The target is a carrier domain-containing protein from Streptomyces.

Target sequence: MDTPQAAHDRDIAWRIGRQVRSLLAVPDALTDDELAWADLFDHGLTSKEALVLVAWLKDEFGVNVQPRVVWGDPYVAALTELVASGGNGR

Starting nanobody (the binder), numbered sequentially like the target: QVQLVESGGGLVQAGDSLRVSCAGSGFDIGKSIIGWFRQAPGKEREFVASIITEVLIEYADSVRGRFTISRDNAESMMYLQMNSLKPEDTAVYYCAAKVPVPLGGGLLGRRLYWGQGTQVTVSS

Computed backbone of the complex, before any changes:
């Protein structure tokens, strides 16, 4: 059973995964857990999509993420942790 | 140098429990995203479990309710407790970590590291 914080973080992961599926045409057979650990460059992430994702993260969660951080850490799991921690790209 | 070393695999009977361990060195396990994967003969490596945030823990549907991932940050260990084991759980089990690495300018990325694997065999 999720604590309130776990449920919040799971919602973040789900929302990021949904956006990534919309942006990168991820195979339907790839589960959300598998997607969280998938290297997004293997699924078509380019610098264009990284910029779109950065802008979306700001609009959706209010977090400022530099594009280099997305490029250096192109995983839904990593973006989830970043958003959950307040988004400063530590 | 980042290293991950699994241990604790073995041969067990269906219905048994087993705990596999992963010793991490050269990084802070508490600041990393960690997980367990497995690979059965003739199959691709598949996701088993992960700790993504302080509280967000995910499991593959095939192991949910039977397996528990955990970590001990002070000892730099992560664990996978496997209960009610089935022959279908037979695989090499790998620990994985996405470890923070500097990008410069105070920014962090993560790099993915894998252990060598430990064999778990569940006989009927």
């Amino acid at each position: 059973m999720d604590t309130p914080q776990a449920a919040h973080d799971r919602d973040i992961a789900w929302r990021i995964g949904r956006q990534v599926r919309s942006l990168l045409a991820v195979p339907d057979a790839l589960t959300d857990d598998e997607l969280a650990w998938a290297d997004l460059f293997d699924h078509g992430l380019t610098s264009k999509e990284a910029l779109v994702l950065v802008a979306w993260l700001k609009d959706e969660f209010g977090v400022n993420v530099q594009p280099r951080v997305v490029w250096g850490d192109p995983y839904v799991a990593a973006l989830t942790e970043l958003v959950a921690s307040g988004g400063n790209g530590r | 140098q980042v290293q991950l070393v699994e241990s604790g695999g073995g041969l067990v009977q269906a219905g048994d429990s087993l705990r596999v361990s992963c010793a991490g060195s050269g990084f802070d396990i508490g600041k990393s995203i960690i997980g367990w994967f497995r690979q059965a003969p003739g199959k691709e490596r598949e996701f088993v479990a992960s700790i993504i945030t302080e509280v967000l823990i995910e499991y593959a549907d095939s192991v949910r309710g039977r397996f528990t991932i955990s970590r001990d940050n002070a000892e730099s260990m992560m664990y996978l407790q496997m209960n009610s084991l089935k022959p279908e759980d037979t695989a090499v089990y790998y620990c994985a970590a996405k470890v923070p690495v500097p990008l410069g300018g105070g920014l962090l990325g993560r790099r993915l590291y894998w252990g060598q694997g430990t064999q778990v065999t569940v006989s009927s």

All structures and binding outcomes described here were computed by a model, and none was measured.

## Round 1

I33M/S50V/V55S was predicted to impair binding severely. In the starting design, binder Ile33 (CDR1) lay against target Trp37, Ala77 and Ala78, while in CDR2 Ser50 met target Trp37 and Val55 met target Gln5 and Ala6. The variant could not be placed reliably, and the mutations' separate effects were unresolved.

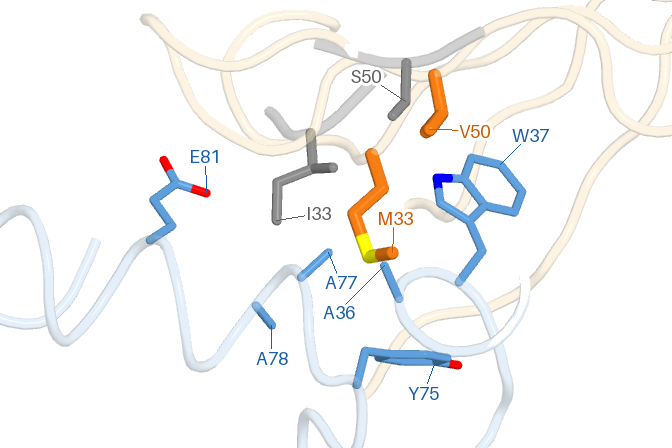
I33M and S50V near target Trp37, Ala77 and Ala78, with old side chains in gray, new ones in orange and target residues in blue. Each close-up shows one of several predicted models, with close polar atoms joined by dashes; a bond that most other predictions lack is treated as absent in the text.

## Round 2

For I33K/Y59L/L103Y, the prediction was much weaker binding, with no dependable pose. Binder Tyr59 (CDR2) had only grazed target Asp33, whereas Leu103 (CDR3) had contacted target Arg68 and hydrogen-bonded to it through the backbone. Placing a charge in the largely nonpolar surroundings of binder Ile33 may have been costly, although that mutation was not isolated.

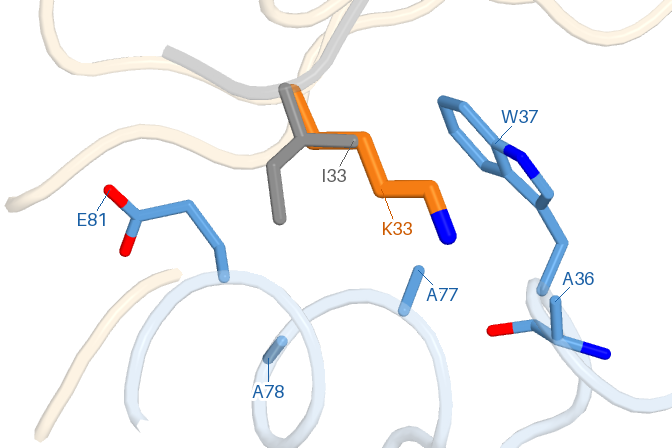
I33K, overlaid on the earlier pose, beside target Trp37, Ala77 and Ala78.

## Round 3

L112I, in CDR3, was predicted to impair binding. Both side chains rested on target Trp37, and binder Ile33 gained contact with target Glu81, so no lost contact explained the result. Isoleucine branches closer to the backbone than leucine and may have fitted the indole ring less well.

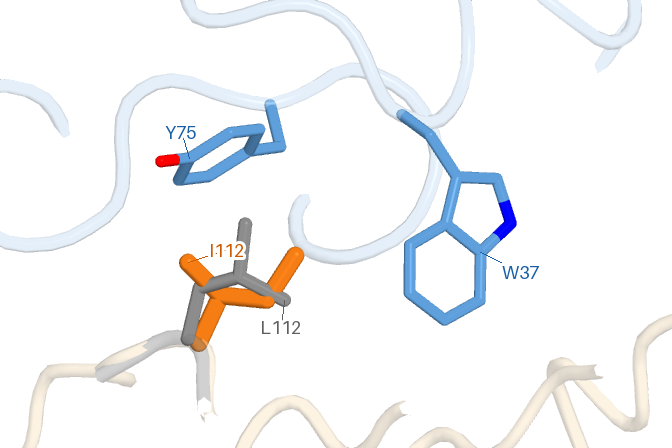
L112I beside target Trp37 and Tyr75.

## Round 4

I33W was predicted to impair binding sharply. The compact isoleucine had fitted against target Trp37, Ala77 and Ala78, but the tryptophan variant had no well-defined placement. As both residues are hydrophobic, the likely difficulty was too much bulk for this site.

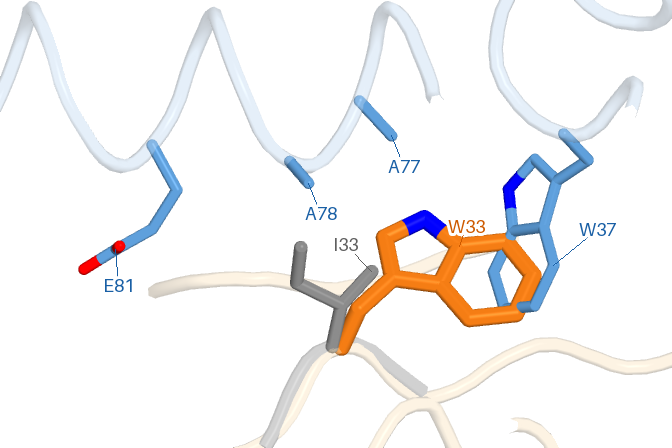
I33W, overlaid on the earlier pose, with target Trp37, Ala77, Ala78 and Glu81.

## Round 5

L56N/A96P/L103Y brought a large predicted impairment and left the pose uncertain. Binder Leu56 (CDR2) had lain along target Asp9 and Arg10, Ala96 (CDR3) against target Trp37, and Leu103 against target Arg68. Lost nonpolar surface, a backbone constrained by proline or the added aromatic bulk could each have contributed.

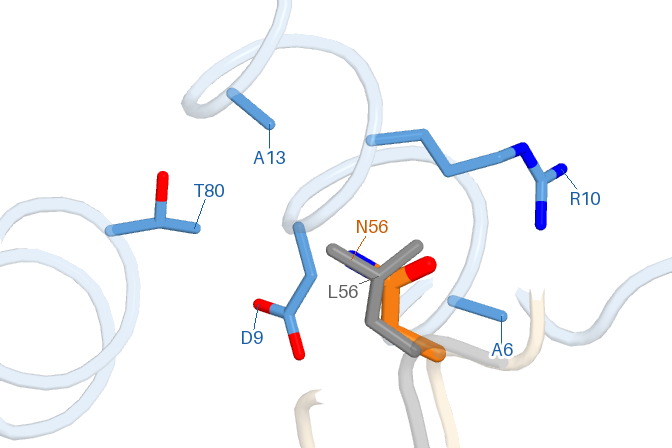
L56N near target Ala6, Asp9, Arg10 and Ala13.

## Round 6

L108P, in CDR3, left predicted binding essentially unchanged. The leucine had only skirted target Val69 and Gly89, and the proline settled against Val69. Meanwhile, binder Leu103 and Gly104 lost their backbone hydrogen bonds to target Arg68, suggesting that these were dispensable or offset by the new packing. The starting design remained the incumbent.

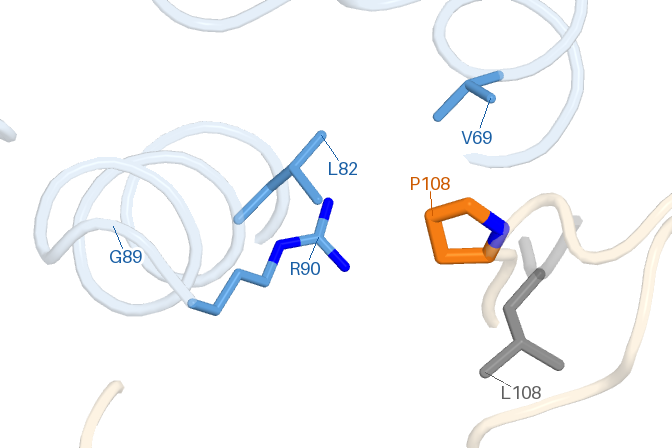
L108P with target Val69, Gly89 and Arg90.

## Round 7

I57T/E58N/P100L was predicted to improve binding greatly and became the incumbent. In CDR2, Glu58 had formed a salt bridge with target Arg10 but sat near the like charge of target Asp33. Neutral Asn58 hydrogen-bonded to Arg10 and packed against Asp33, while Thr57 made a backbone hydrogen bond to Arg10, which Ile57 had hardly reached. CDR3 position 100 had no stable contact before or after.

Target Asp33 also gained a hydrogen bond with the backbone of binder Tyr59 and a salt bridge with binder Arg64, although some contacts elsewhere lapsed. Relief of charge repulsion was a plausible explanation, but no mutation could be credited individually.

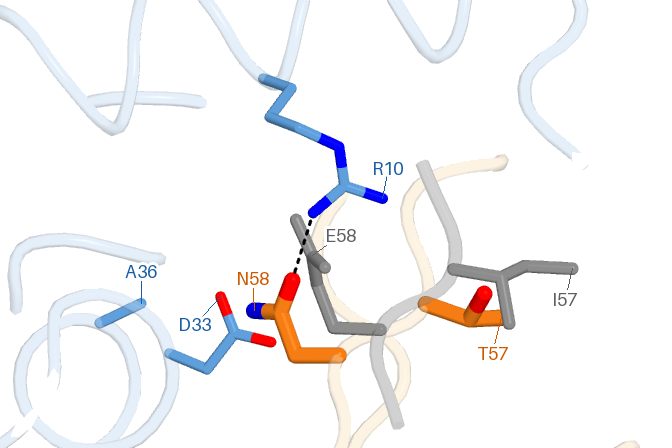
E58N and I57T beside target Arg10 and Asp33.

## Round 8

With I52F/N58L/A96N, predicted binding deteriorated markedly and no reliable complex emerged. Binder Ile52 (CDR2) had rested on target Ala77, and Ala96 on target Trp37, so larger residues may have crowded these sites. A leucine side chain also could not reproduce the hydrogen bond from binder Asn58 to target Arg10.

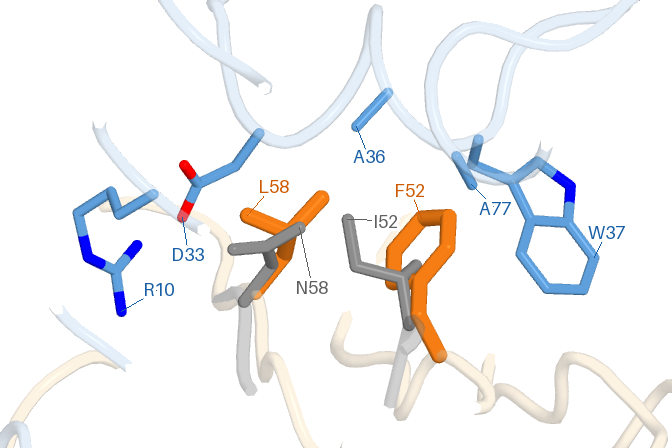
N58L and I52F, overlaid on the earlier pose, near target Arg10, Asp33 and Ala77.

## Round 9

L56D was predicted to impair binding severely. The leucine had packed along target Asp9 and Arg10, whereas the variant lacked a settled pose. Aspartate might in principle pair with Arg10, but it probably sacrificed nonpolar packing and brought a negative charge close to Asp9.

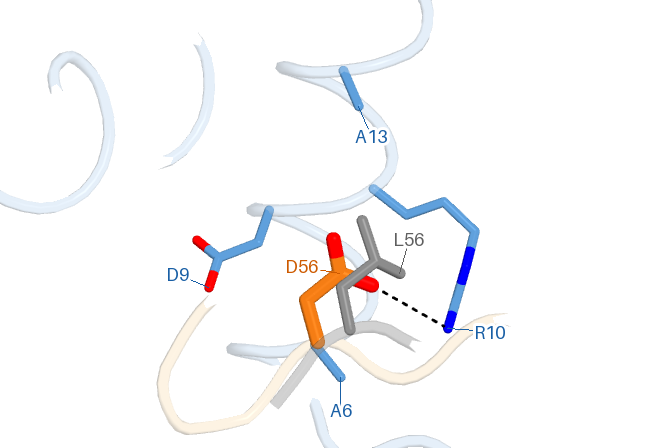
L56D with target Ala6, Asp9, Arg10 and Ala13.

## Round 10

A large impairment was predicted for S50D/N58Q/G109T. Binder Asp50 kept contact with target Trp37 and added a hydrogen bond to it, but the longer Gln58 only brushed target Arg10 and Asp33, and binder Tyr59 lost its backbone bond to Asp33. CDR3 position 109 stayed peripheral. The new hydrogen bond apparently did not offset these losses or the possible cost of burying a carboxylate.

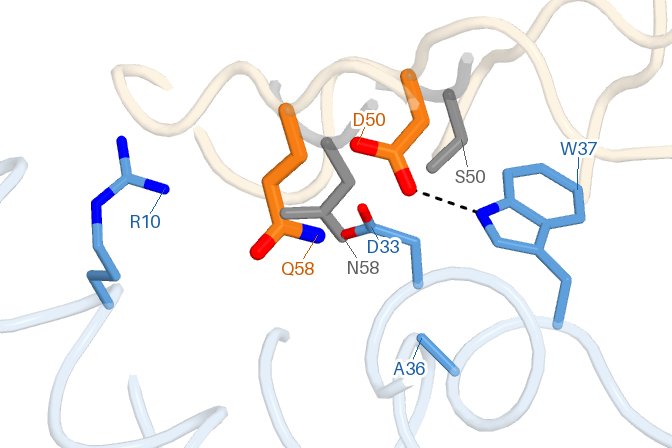
N58Q and S50D near target Arg10, Asp33 and Trp37.

## Round 11

K31E, in CDR1, was predicted to improve binding and was carried forward. Neither residue contacted the target consistently, although binder Arg111 gained a hydrogen bond to the backbone of target Gly72. The effect was presumably indirect, and the contacts did not reveal how the charge reversal acted.

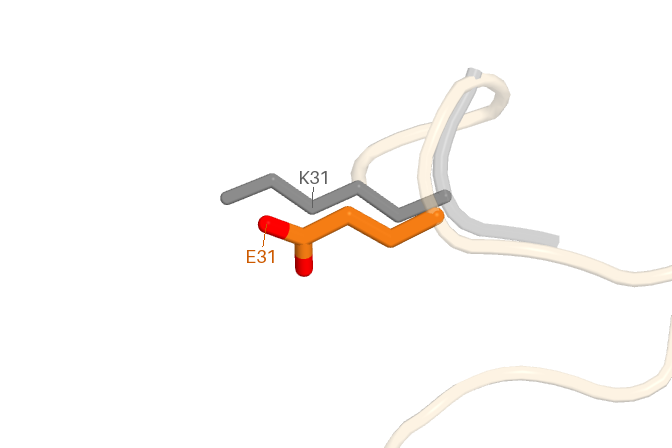
K31E, with no target residue close enough to be drawn.

## Round 12

T53H/K98Q/L112I made little difference to predicted binding and was not retained. In CDR2, His53 preserved the threonine's hydrogen bond to target Asp9 and added a backbone bond to target Glu81. In CDR3, Gln98 still lay against target Trp37 and Tyr75 but lacked the lysine's bond to the Trp37 backbone, and Ile112 touched Tyr75 as well as Trp37. Contacts with target Asp33 diminished, so gains and losses may have balanced.

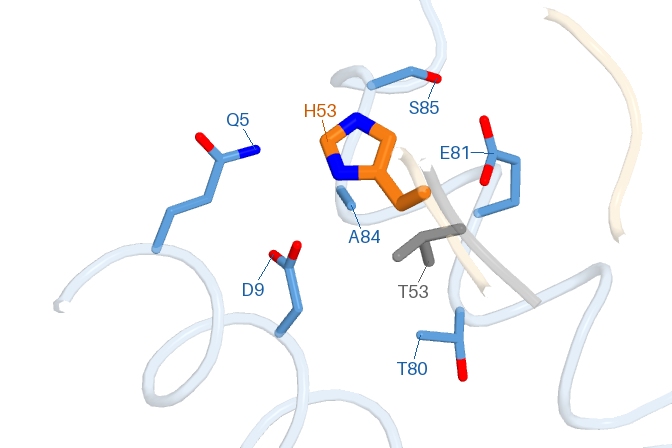
T53H among target Asp9, Thr80, Glu81 and Ala84.

## Round 13

L112V was predicted to impair binding strongly. The leucine had packed against target Trp37, and the valine variant could not be positioned with confidence. Together with the milder effect of isoleucine alone in round 3, this suggested that both the reach and the shape of leucine mattered.

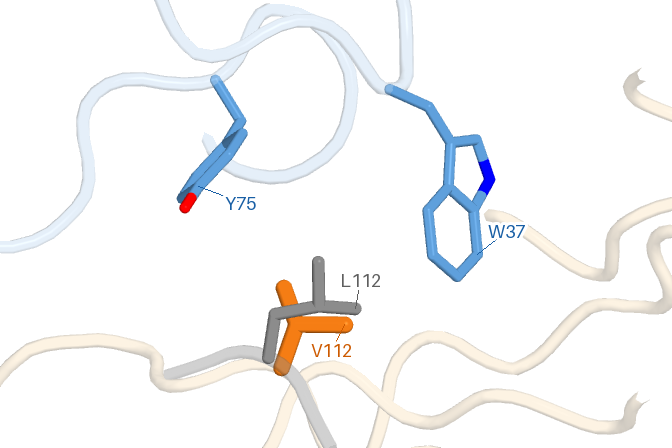
L112V beside target Trp37 and Tyr75.

## Round 14

Predicted binding fell steeply with G35L/S50V/Y59H, and the pose was unresolved. Binder Gly35 (CDR1) had lain at the edge of target Trp37, Ser50 against it, and the Tyr59 backbone had bonded to target Asp33. Enlarging positions 35 and 50 may have taken space needed by the indole, though neither was tested alone.

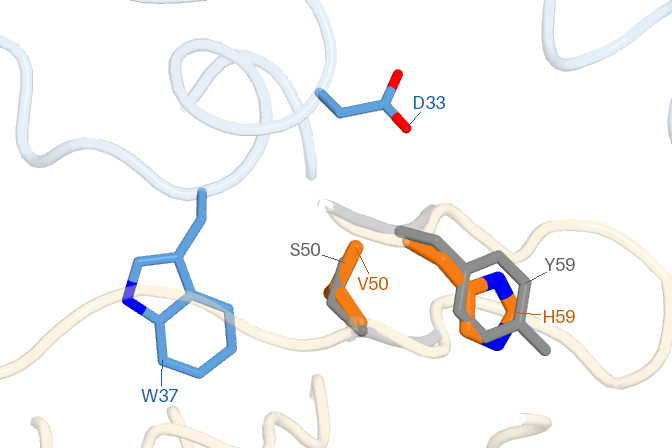
S50V and Y59H, overlaid on the earlier pose, near target Asp33 and Trp37.

## Round 15

Y59F/K98L/G104A was predicted to improve binding and replaced the incumbent. Binder Leu98 gave up the lysine's hydrogen bond to the backbone of target Trp37 but still packed against Trp37 and Tyr75. Binder Phe59 lost the backbone bond to target Asp33, and Ala104 lacked the glycine's marginal contact with target Arg68.

Elsewhere, binder Phe47 and Ile52 regained contact with target Trp37 and Thr80, respectively, while binder Thr53 lost some packing. An uncharged, hydrophobic residue against the aromatic pair may have helped, but its share was not isolated.

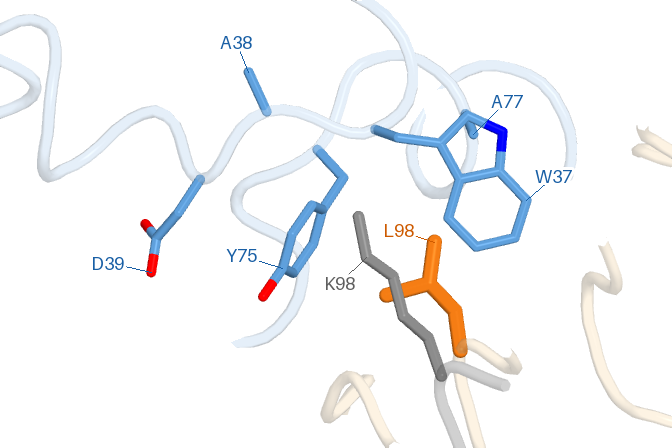
K98L beside target Trp37 and Tyr75.

## Round 16

L103A was predicted to be roughly neutral for binding, and the incumbent stood. The leucine, by then resting on target Gly72, gave way to an alanine with no persistent contact. That packing therefore appeared to contribute little.

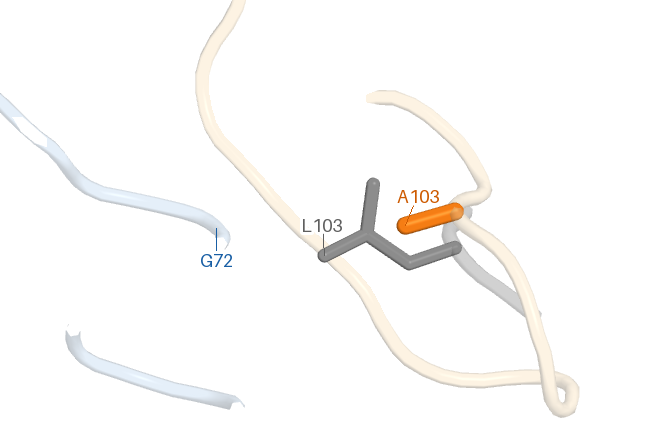
L103A near target Gly72.

## Round 17

T57P was predicted to impair binding. The backbone of binder Thr57 had hydrogen-bonded to target Arg10, whereas the proline made only glancing contact. Its ring probably restricted the CDR2 backbone in a way that disfavored this bond.

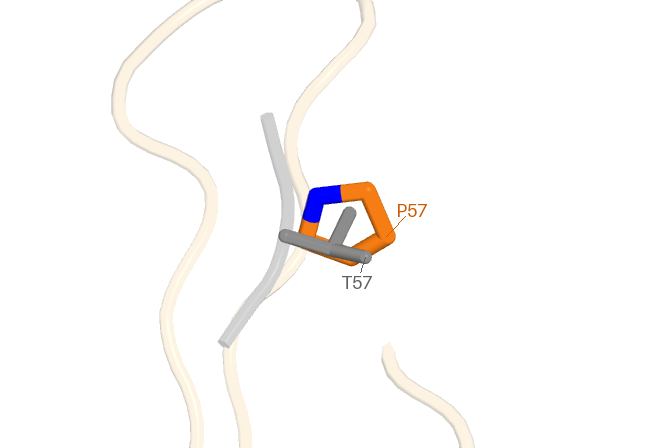
T57P, with no target residue close enough to be drawn.

## Round 18

For T53N/V55I/L103D, the model predicted impaired binding. Binder Asn53 kept the hydrogen bond to target Asp9 but shifted its packing to target Glu81, and Ile55 met target Gln5 and Ala6 as valine had. Binder Asp103 lost contact with target Gly72, and Ile52 with target Thr80. Since losing the Gly72 contact had been tolerated in round 16, altered CDR2 packing or the added charge seemed likelier causes.

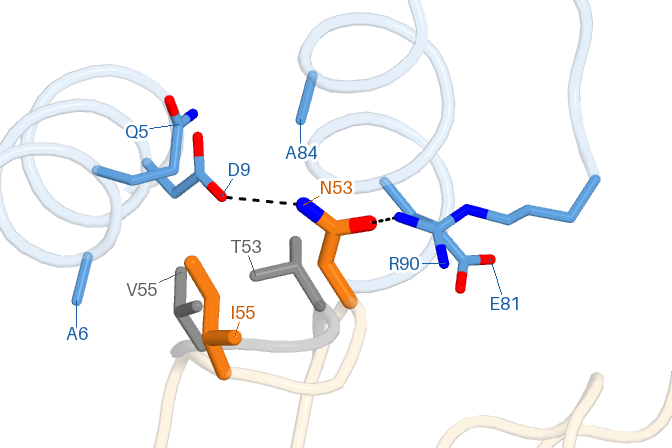
T53N and V55I near target Gln5, Ala6, Asp9 and Glu81.

## Round 19

G35M/T57N/L103N was predicted to impair binding heavily and gave no trustworthy pose. It altered binder residues that had bordered target Trp37, bonded to target Arg10 and touched target Gly72, respectively. As in round 14, a large side chain replacing binder Gly35 may have crowded Trp37, but the accompanying mutations left this uncertain.

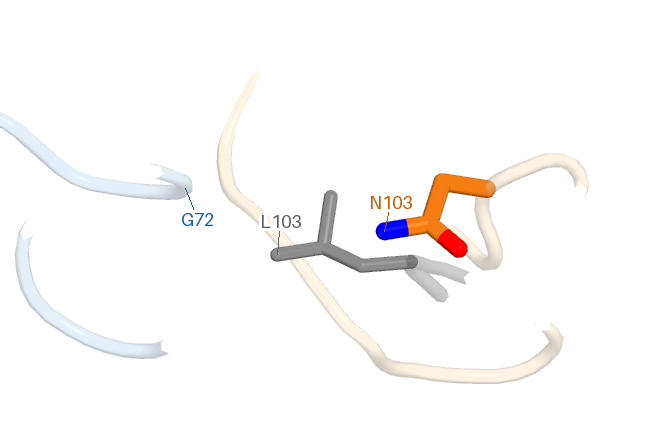
L103N near target Gly72.

## Final design

The best design was the incumbent from round 15, carrying K31E/I57T/E58N/Y59F/K98L/P100L/G104A. It was predicted to bind far better than the starting design, and its interface was modelled with confidence.

Final sequence: QVQLVESGGGLVQAGDSLRVSCAGSGFDIGESIIGWFRQAPGKEREFVASIITEVLTNFADSVRGRFTISRDNAESMMYLQMNSLKPEDTAVYYCAALVLVPLAGGLLGRRLYWGQGTQVTVSS

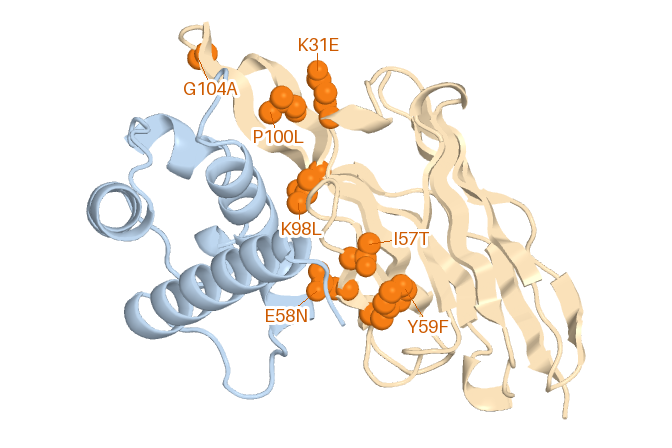
The whole final complex, with the target in pale blue, the binder in pale orange and side chains that differ from the start as orange spheres.

## What the predictions favor

The predictions favored a close, mostly hydrophobic enclosure of target Trp37, formed by binder Ile33, Ala96, Leu98, Leu112, Ser50 and framework Phe37 and Phe47. Leucine was preferred to isoleucine or valine at 112, and isoleucine to tryptophan at 33. Keeping positions 35, 50 and 96 small appeared prudent, although that evidence came only from combined mutations.

Along the target's N-terminal helix, the favored CDR2 combined nonpolar packing by Val55 and Leu56 with hydrogen bonds from Thr53 to target Asp9, and from Asn58 and the Thr57 backbone to target Arg10. Binder Ile52 covered target Ala77 and Thr80. Binder Arg110, never mutated, formed a salt bridge with target Glu81, whereas the side chain of Leu103 appeared dispensable.

The predictions argued against aspartate at binder position 56, proline at 57 and, more tentatively, an acid at 58, since target Arg10 is flanked by Asp9 and Asp33. Overall, they favored a snug fit around target Trp37 and uncharged binder side chains beside target Arg10.